Client: The target is a type II bacterial toxin-antitoxin system ParE-like toxin domain-containing protein: MKIYQSRIFENKIKKFLKQEKGILDKEIKRIIENPFVGEEKKGDLRGVYIHKFKIKTIQYLLSYRMINNGLELIMIGPHENYYRDLKSYLKRR

The starting antibody Fv, numbered sequentially along each chain, is: VH: EVQLVESGGGLVQPGGSLRLSCAASGFDLDSYWMNWVRQAPGKGLEWVGQINKELLSGTTHYAESVKGRFTISRDDSKNSLYLQMNSLKTEDTAVYYCARGPARIDEDEMYWGQGTTVTVSS VL: DIVMTQTPLSLSVTPGQPASISCKSSQSGKKQPNKGNINWVLQKPGQSPQRLIYEASKRDSGVPDRFSGSGSGTDFTLKISRVEAEDVGVYYCMQDGFFYTFGQGTKLEIK

Here is the predicted structure of the unmutated complex.
């Protein structure tokens, strides 16, 4: 399975600490093993899956989609304004 | 311009060790999946292993034929990929290539280096 | 494990004539390769490999339109409509799911 990442995902994770990257890596591997662990969204986000997990006390959302037998990692961030920002990003690109 | 240049090949006895390098230019190596592929004399291409982007903690995967003997790593400060080969066997004799995998949907391009030759012989 | 089997292993073609190379995937312990993971790679004499076709049928940048890829399921084909002297080399089918799996190669020569 080919793994792609969006530019905003790439830029966000550059700011993660090593421990945080380790947790993220584990959760990405879970998605790779079973892409259906996340919740598929509806409407404007149809085909986009959301996987939720915690780093310490903060809940993060990781959006992804399955594309042409590959996986695209789209956006990661805390819940506040997440869906608004995700919809805006996908519409603009 | 994207370039990959392998080096460090040579003649080594069975049981010996050798470290190959792949110097990258024109892109940041830590943003891409990187692969080693080899080709024995007169034979086809054989995948050796890969290292993930820095994000995935540089997780590595190997062909069964080299697992436990070969180690892939990278050095971000030198923008270089490495293949450490231990307990070498005559069947490891090959030209070794590094290859860049995709990072983003709009970058589905493949680049290869020119290769470096490893000869394992007594 | 995925196995990629090419036929023929050797091909000798008069310039201007068509050529066709077949690639068949065998089952893995999991899923069969998807056409989205099927590539064709050319290694010209004395050169490094270069990809010609990705996603079974899409040509890489700069690849002449005389090269075409097709297929689905387990059966894939590379066609060259009119072989030119510069087309000599070894052609590999390759899947690039998690890792790469190559076919045995097909050596193309000019008569």
């Amino acid at each position: 399975m080919k793994i792609y990442q969006s530019r905003i995902f790439e830029n966000k994770i550059k700011k993660f600490l090593k421990q945080e990257k380790g947790i993220l890596d584990k959760e990405i591997k879970r998605i790779i093993e079973n892409p259906f662990v996340g919740e598929e969204k509806k409407g404007d986000l149809r085909g986009v899956y959301i996987h939720k997990f915690k780093i310490k006390t903060i809940q993060y959302l990781l959006s992804y989609r399955m594309i042409n037998n590959g996986l695209e990692l789209i956006m990661i961030g805390p819940h506040e304004n997440y869906y608004r920002d995700l919809k805006s990003y996908l519409k603009r690109r | 311009e994207v370039q990959l240049v392998e080096s460090g090949g040579g003649l080594v006895q069975p049981g010996g060790s050798l470290r190959l390098s792949c110097a990258a230019s024109g892109f940041d190596l830590d943003s891409y999946w990187m692969n080693w592929v080899r080709q024995a004399p007169g034979k086809g291409l054989e995948w050796v292993g890969q290292i993930n982007k820095e994000l995935l903690s540089g997780t590595t995967h190997y062909a069964e034929s080299v697992k436990g003997r070969f180690t892939i790593s990278r050095d971000d400060s030198k923008n270089s990929l490495y293949l450490q080969m231990n307990s070498l066997k005559t069947e490891d004799t090959a030209v070794y290539y590094c290859a860049r995998g995709p990072a983003r949907i709009d970058e589905d391009e493949m680049y290869w280096g020119q290769g470096t030759t490893v000869t394992v012989s007594s | 494990d995925i196995v990629m089997t090419q036929t023929p292993l050797s091909l000798s073609v008069t310039p201007g004539q068509p050529a066709s190379i077949s690639c068949k995937s065998s089952q893995s312990g999991k899923k069969q390769p998807n056409k989205g993971n099927i590539n064709w790679v050319l290694q010209k004499p004395g050169q490094s490999p270069q990809r010609l076709i990705y996603e079974a049928s899409k040509r890489d940048s700069g690849v002449p339109d005389r090269f075409s890829g097709s297929g689905s399921g387990t059966d894939f084909t590379l066609k060259i409509s009119r072989v030119e002297a510069e087309d000599v080399g070894v052609y590999y089918c390759m899947q690039d799911g998690f890792f790469y799996t190559f076919g045995q190669g097909t050596k193309l020569e000019i008569k």

Consultant: All structures and binding effects here are predictions from computer-modelled interfaces, not measurements.

Client: Heavy-chain S31 only grazes target E10. I only have budget for variants that improve binding. Does S31Y qualify?

Consultant: It qualifies; predicted binding goes up. Y31 rests against target E10, I13 and K14, and its backbone hydrogen-bonds to Q5. The ring probably covers helix surface that serine cannot reach. This variant becomes the working design.

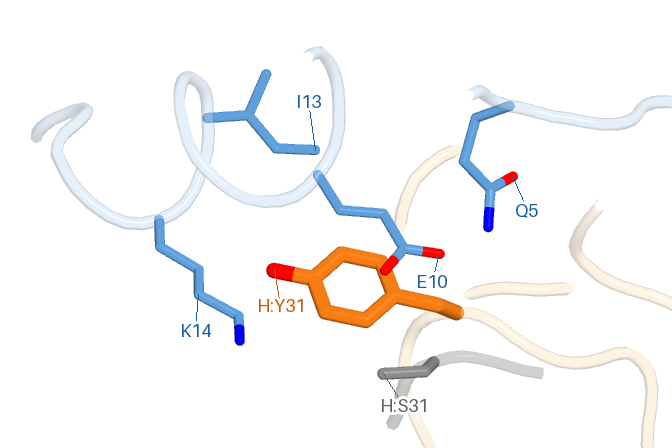
Heavy-chain S31Y beside target Q5, E10, I13 and K14, with the old side chain gray, the new one orange and target residues blue. Dashes in these pictures mark polar contacts in a single prediction; the text follows the consensus of the predictions, so the two can differ.

Client: Heavy-chain E54 has no lasting target contact here. Say what E54D does to the interaction.

Consultant: Nothing notable; the modelled interaction holds. D54 forms a salt bridge with target K21 while heavy-chain Y31 loses its bond to target Q5, possibly an even trade. The working design keeps E54.

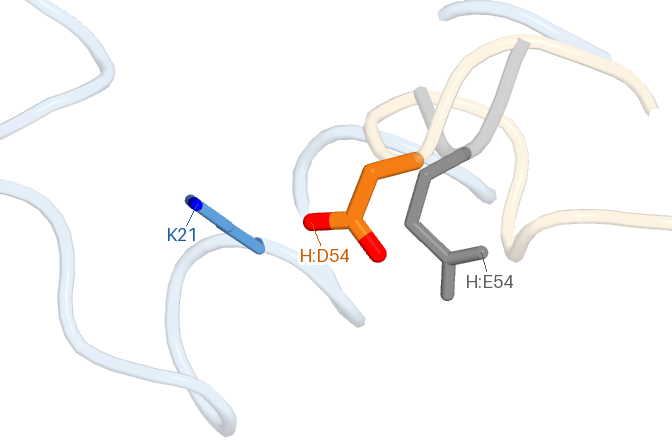
Heavy-chain E54D with target K21.

Client: Light-chain D96 forms a salt bridge with target K2. How does D96S change affinity?

Consultant: It is predicted to lower it sharply. No reliable bound arrangement emerges, so the new contacts are unknown. Neutral serine probably cannot stand in for the charge pair, and D96 stays.

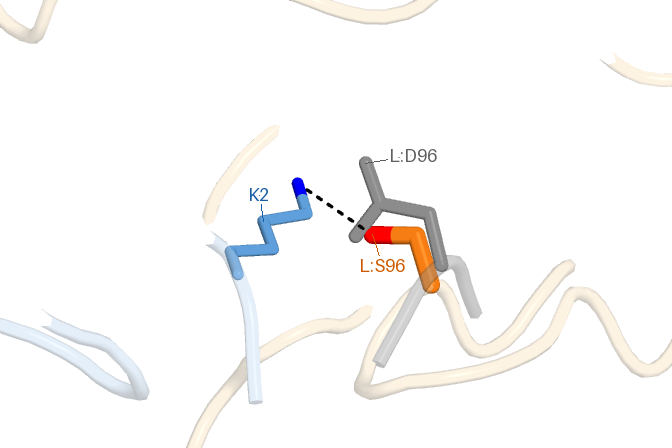
Light-chain D96S with target K2.

Client: Heavy-chain P102 lies against target K2 and Y4, while heavy-chain E54 lacks a steady partner. Would you expect E54D plus P102N to destabilise the complex?

Consultant: Yes, I expect it is destabilised. N102 keeps K2 but loses Y4, and D54 only brushes target K21. Losing proline's rigidity may matter in these surroundings, though that is uncertain. The pair is dropped.

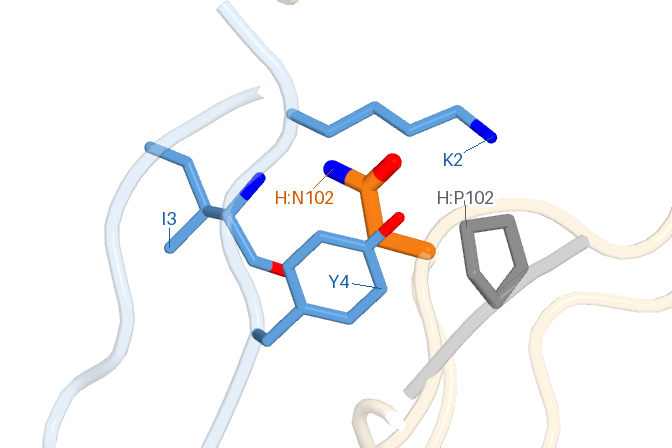
Heavy-chain P102N with target K2, I3 and Y4.

Client: Heavy-chain A103 hydrogen-bonds to target Q5, backbone to backbone. Does A103M earn a place in my budget?

Consultant: It doesn't; predicted binding falls steeply. There is no trustworthy structure to read, but methionine may be too long for a spot where two backbones meet. A103 stays.

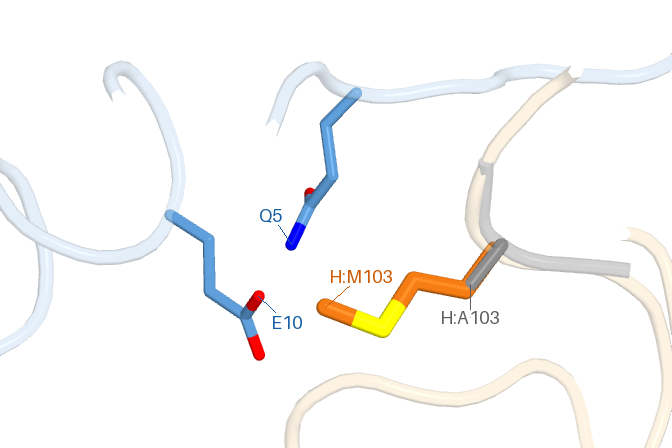
Heavy-chain A103M with target Q5 and E10.

Client: Heavy-chain W33 skims target M1 and I3, and heavy-chain P102 sits against target K2 and Y4. Say what W33S with P102N does to the interaction.

Consultant: It tightens the predicted interaction greatly. The contacts don't explain why: S33 has no steady partner, N102 only grazes Y4, and heavy-chain I105 loses target I67. Removing bulk might let the loops settle, but neither replacement can take the credit alone. Both enter the working design.

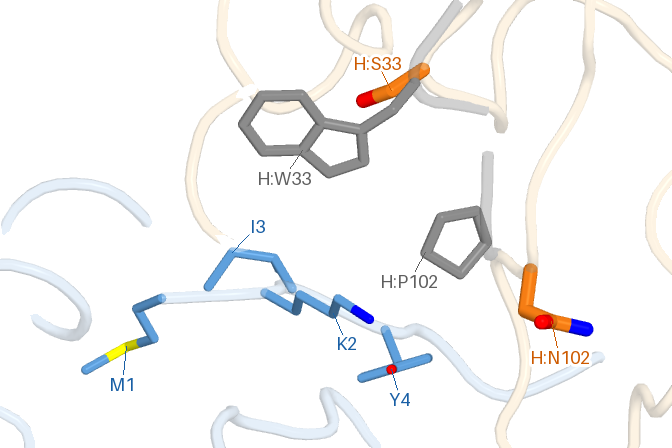
Heavy-chain W33S and P102N with target M1, K2, I3 and Y4.

Client: Heavy-chain K53 hydrogen-bonds to target Q5 and the backbone of I3; heavy-chain A103 pairs with Q5's backbone. How does K53S plus A103R change affinity?

Consultant: Computed affinity drops a long way. S53 makes no lasting contact and R103 just reaches target Y4. Losing those hydrogen bonds to the target's strand is the likely cause, though the blame cannot be divided. Neither is kept.

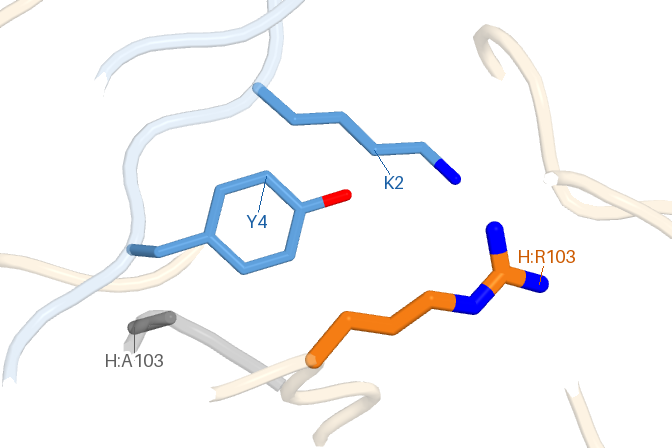
Heavy-chain A103R with target K2 and Y4, the old binder overlaid on the new pose.

Client: Heavy-chain N102 brushes target Y4, next to the backbone bond between heavy-chain A103 and target Q5. Would you expect N102R with A103F to destabilise the complex?

Consultant: Yes, severely, by prediction. R102 leans on Y4 and hydrogen-bonds to it, and F103 keeps the backbone bond. However, heavy-chain Y31 and K53 lose their bonds to Q5. The added bulk may shift the binder at a cost that new bonds elsewhere do not repay. The working design stands.

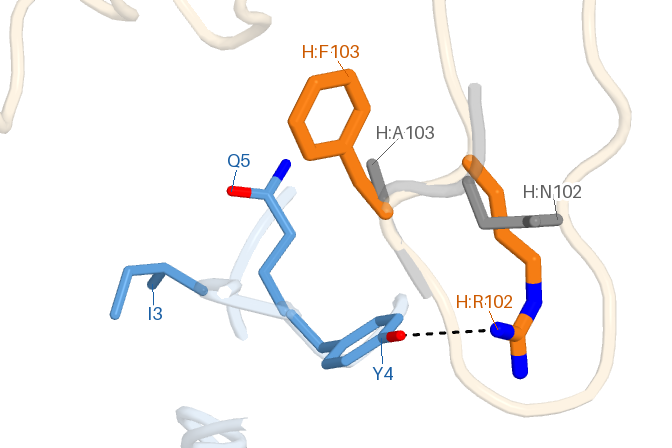
Heavy-chain N102R and A103F with target I3, Y4 and Q5.

Client: Heavy-chain E54 still has no steady partner. On this working design, does E54D qualify for my budget?

Consultant: It doesn't; predicted binding is flat. D54 skims target K21 and D25, probably too lightly to matter. E54 remains.

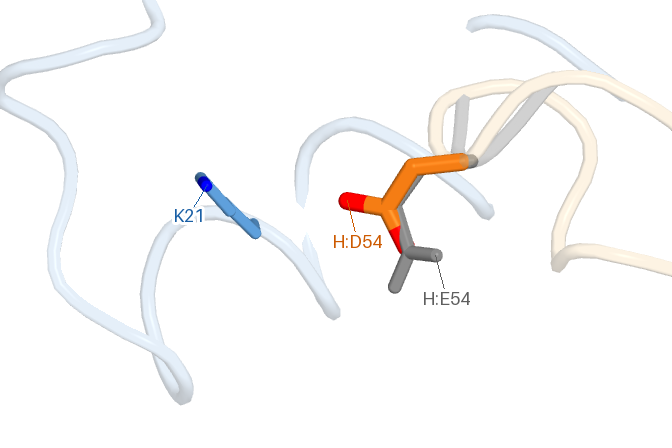
Heavy-chain E54D beside target K21.

Client: Light-chain G97 makes glancing contact with target M1. Say what G97F does to the interaction.

Consultant: It loosens the modelled interaction. F97 settles against M1, so the contacts alone don't account for the loss. Perhaps the loop needs glycine's flexibility. G97 stays.

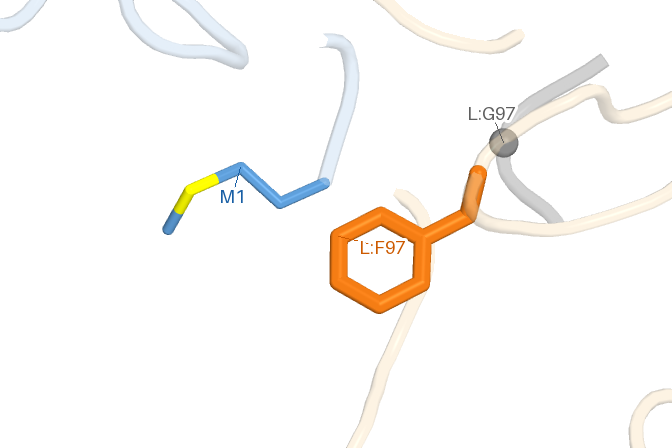
Light-chain G97F with target M1.

Client: Heavy-chain G101 has no consistent target contact. How does G101D change affinity?

Consultant: The prediction is that it raises it. D101 has no consistent contact either; elsewhere, heavy-chain L55 gains target Q5 and heavy-chain R104 loses target S6. The effect may be indirect, through loop shape or overall charge. D101 joins the working design.

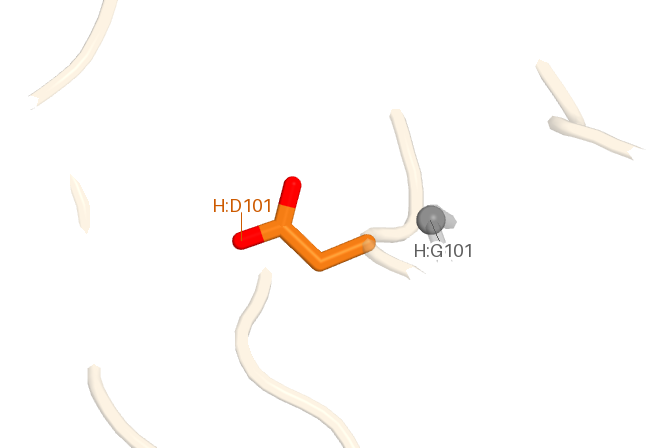
Heavy-chain G101D, with no target residue near enough to draw.

Client: Heavy-chain I105 nestles against target Y4 and E72. Would you expect I105Y to destabilise the complex?

Consultant: Yes, I expect a large loss of stability. Y105 keeps Y4 but exchanges E72 for target I67, and heavy-chain L55 loses target Q5. A long, flat ring probably fits here less well than branched isoleucine, which stays.

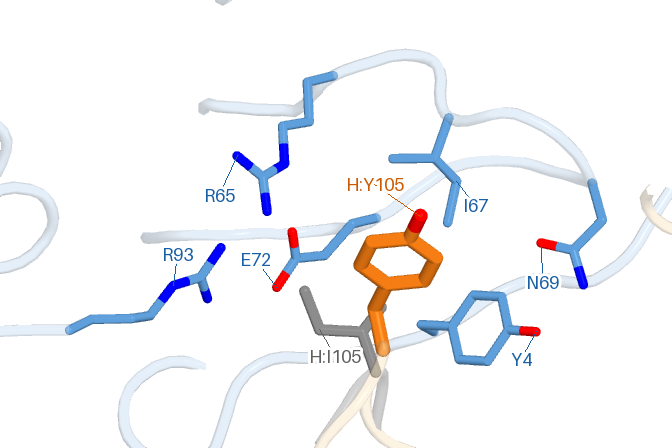
Heavy-chain I105Y with target Y4, R65, I67, N69, E72 and R93.

Client: Besides heavy-chain I105 on target Y4 and E72, light-chain N34 grazes target N68. Is heavy-chain I105A with light-chain N34L worth my budget?

Consultant: It isn't; predicted binding goes far down. A105 retains only Y4, and L34 has no steady partner. Contacts gained by heavy-chain E54, L55 and S57 apparently fail to compensate. Both replacements of I105 lose E72, suggesting that this packing matters, although N34L may contribute here. Neither is carried forward.

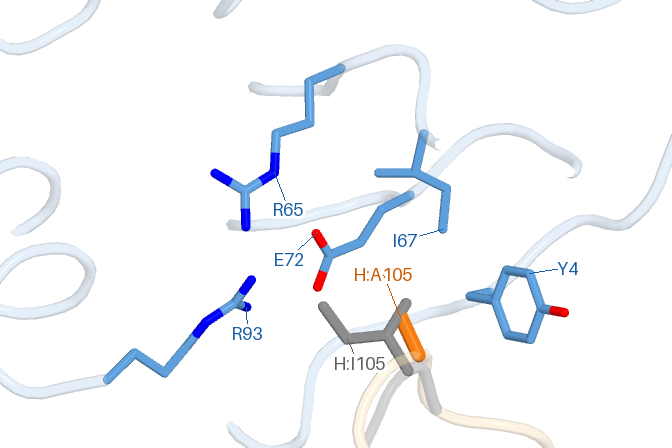
Heavy-chain I105A with target Y4, R65, I67, E72 and R93.

Client: Heavy-chain E54 now lightly touches target D25. Say what E54D does to the interaction in this setting.

Consultant: Nothing notable; the predicted interaction holds. D54 makes a salt bridge with target K21, which may be worth little against competition from water. The working design is unchanged.

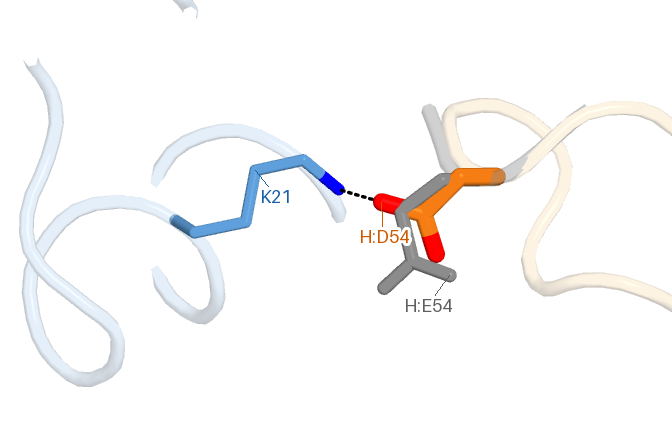
Heavy-chain E54D near target K21.

Client: Heavy-chain L55 lies against target Q5 and I28, and heavy-chain L56 against target I3. How does L55Y plus L56T change affinity?

Consultant: It is predicted to leave it about the same. Y55 spreads over target I3, Q5, I13, I28 and L73 and hydrogen-bonds to Q5, while T56 meets target I32. Tyrosine's wider reach may offset the loss of the neighbouring leucine, but the effects cannot be separated. Both leucines stay.

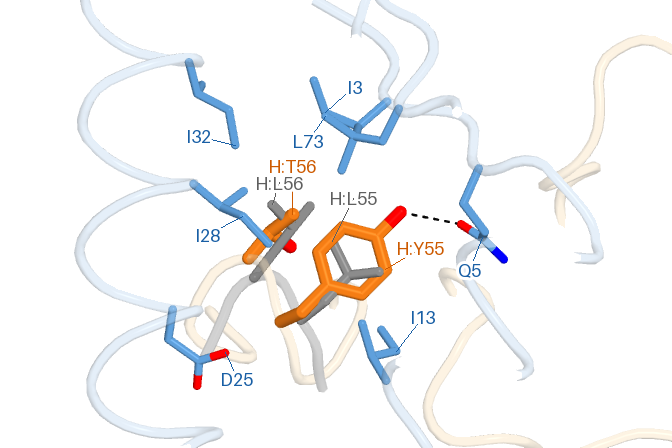
Heavy-chain L55Y and L56T with target I3, Q5, I13, D25, I28, I32 and L73.

Client: The backbone of light-chain G36 hydrogen-bonds to target N69. Would you expect G36A to destabilise the complex?

Consultant: Yes, the modelled complex is less stable. A36 loses that bond and only brushes target N68. Glycine probably allows a backbone shape or close approach that a methyl group hinders. G36 stays.

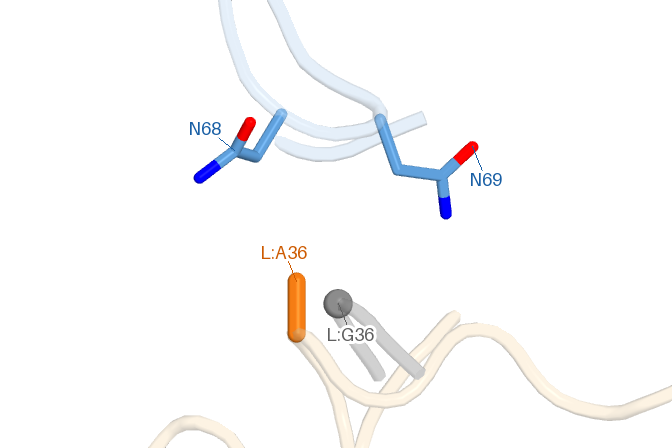
Light-chain G36A with target N68 and N69.

Client: Which variant ranks highest overall?

Consultant: The one carrying heavy-chain S31Y, W33S, G101D and P102N, which is predicted to bind far better than the start: VH: EVQLVESGGGLVQPGGSLRLSCAASGFDLDYYSMNWVRQAPGKGLEWVGQINKELLSGTTHYAESVKGRFTISRDDSKNSLYLQMNSLKTEDTAVYYCARDNARIDEDEMYWGQGTTVTVSS VL: DIVMTQTPLSLSVTPGQPASISCKSSQSGKKQPNKGNINWVLQKPGQSPQRLIYEASKRDSGVPDRFSGSGSGTDFTLKISRVEAEDVGVYYCMQDGFFYTFGQGTKLEIK

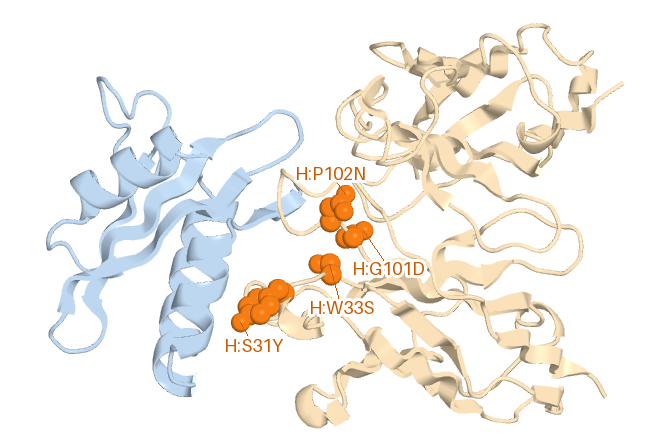
The whole final complex, with the target pale blue, the binder pale orange and side chains that differ from the start as orange spheres.

Client: What does this target want from a binder?

Consultant: The predictions favor a grip on the target's strand from K2 to Q5. That means acidic light-chain D96 opposite K2, a long hydrogen-bond donor, heavy-chain K53, reaching I3 and Q5, and small heavy-chain A103 pairing with Q5's backbone.

Around that, they favor aromatic heavy-chain Y31 on the target helix at E10, I13 and K14, branched heavy-chain I105 against target Y4 and E72, and light-chain G36 bonding to target N69. Heavy-chain R104 adds a salt bridge to target E10, and heavy-chain L55 and L56 supply packing that tolerates some change. Heavy-chain S33 with N102, and D101, are favored despite little direct contact.

The predictions argue against bulk at heavy-chain 103, reshaping heavy-chain I105, removing the light-chain D96 charge, or enlarging light-chain G36 or G97. Extra contacts alone are no sign of better predicted binding.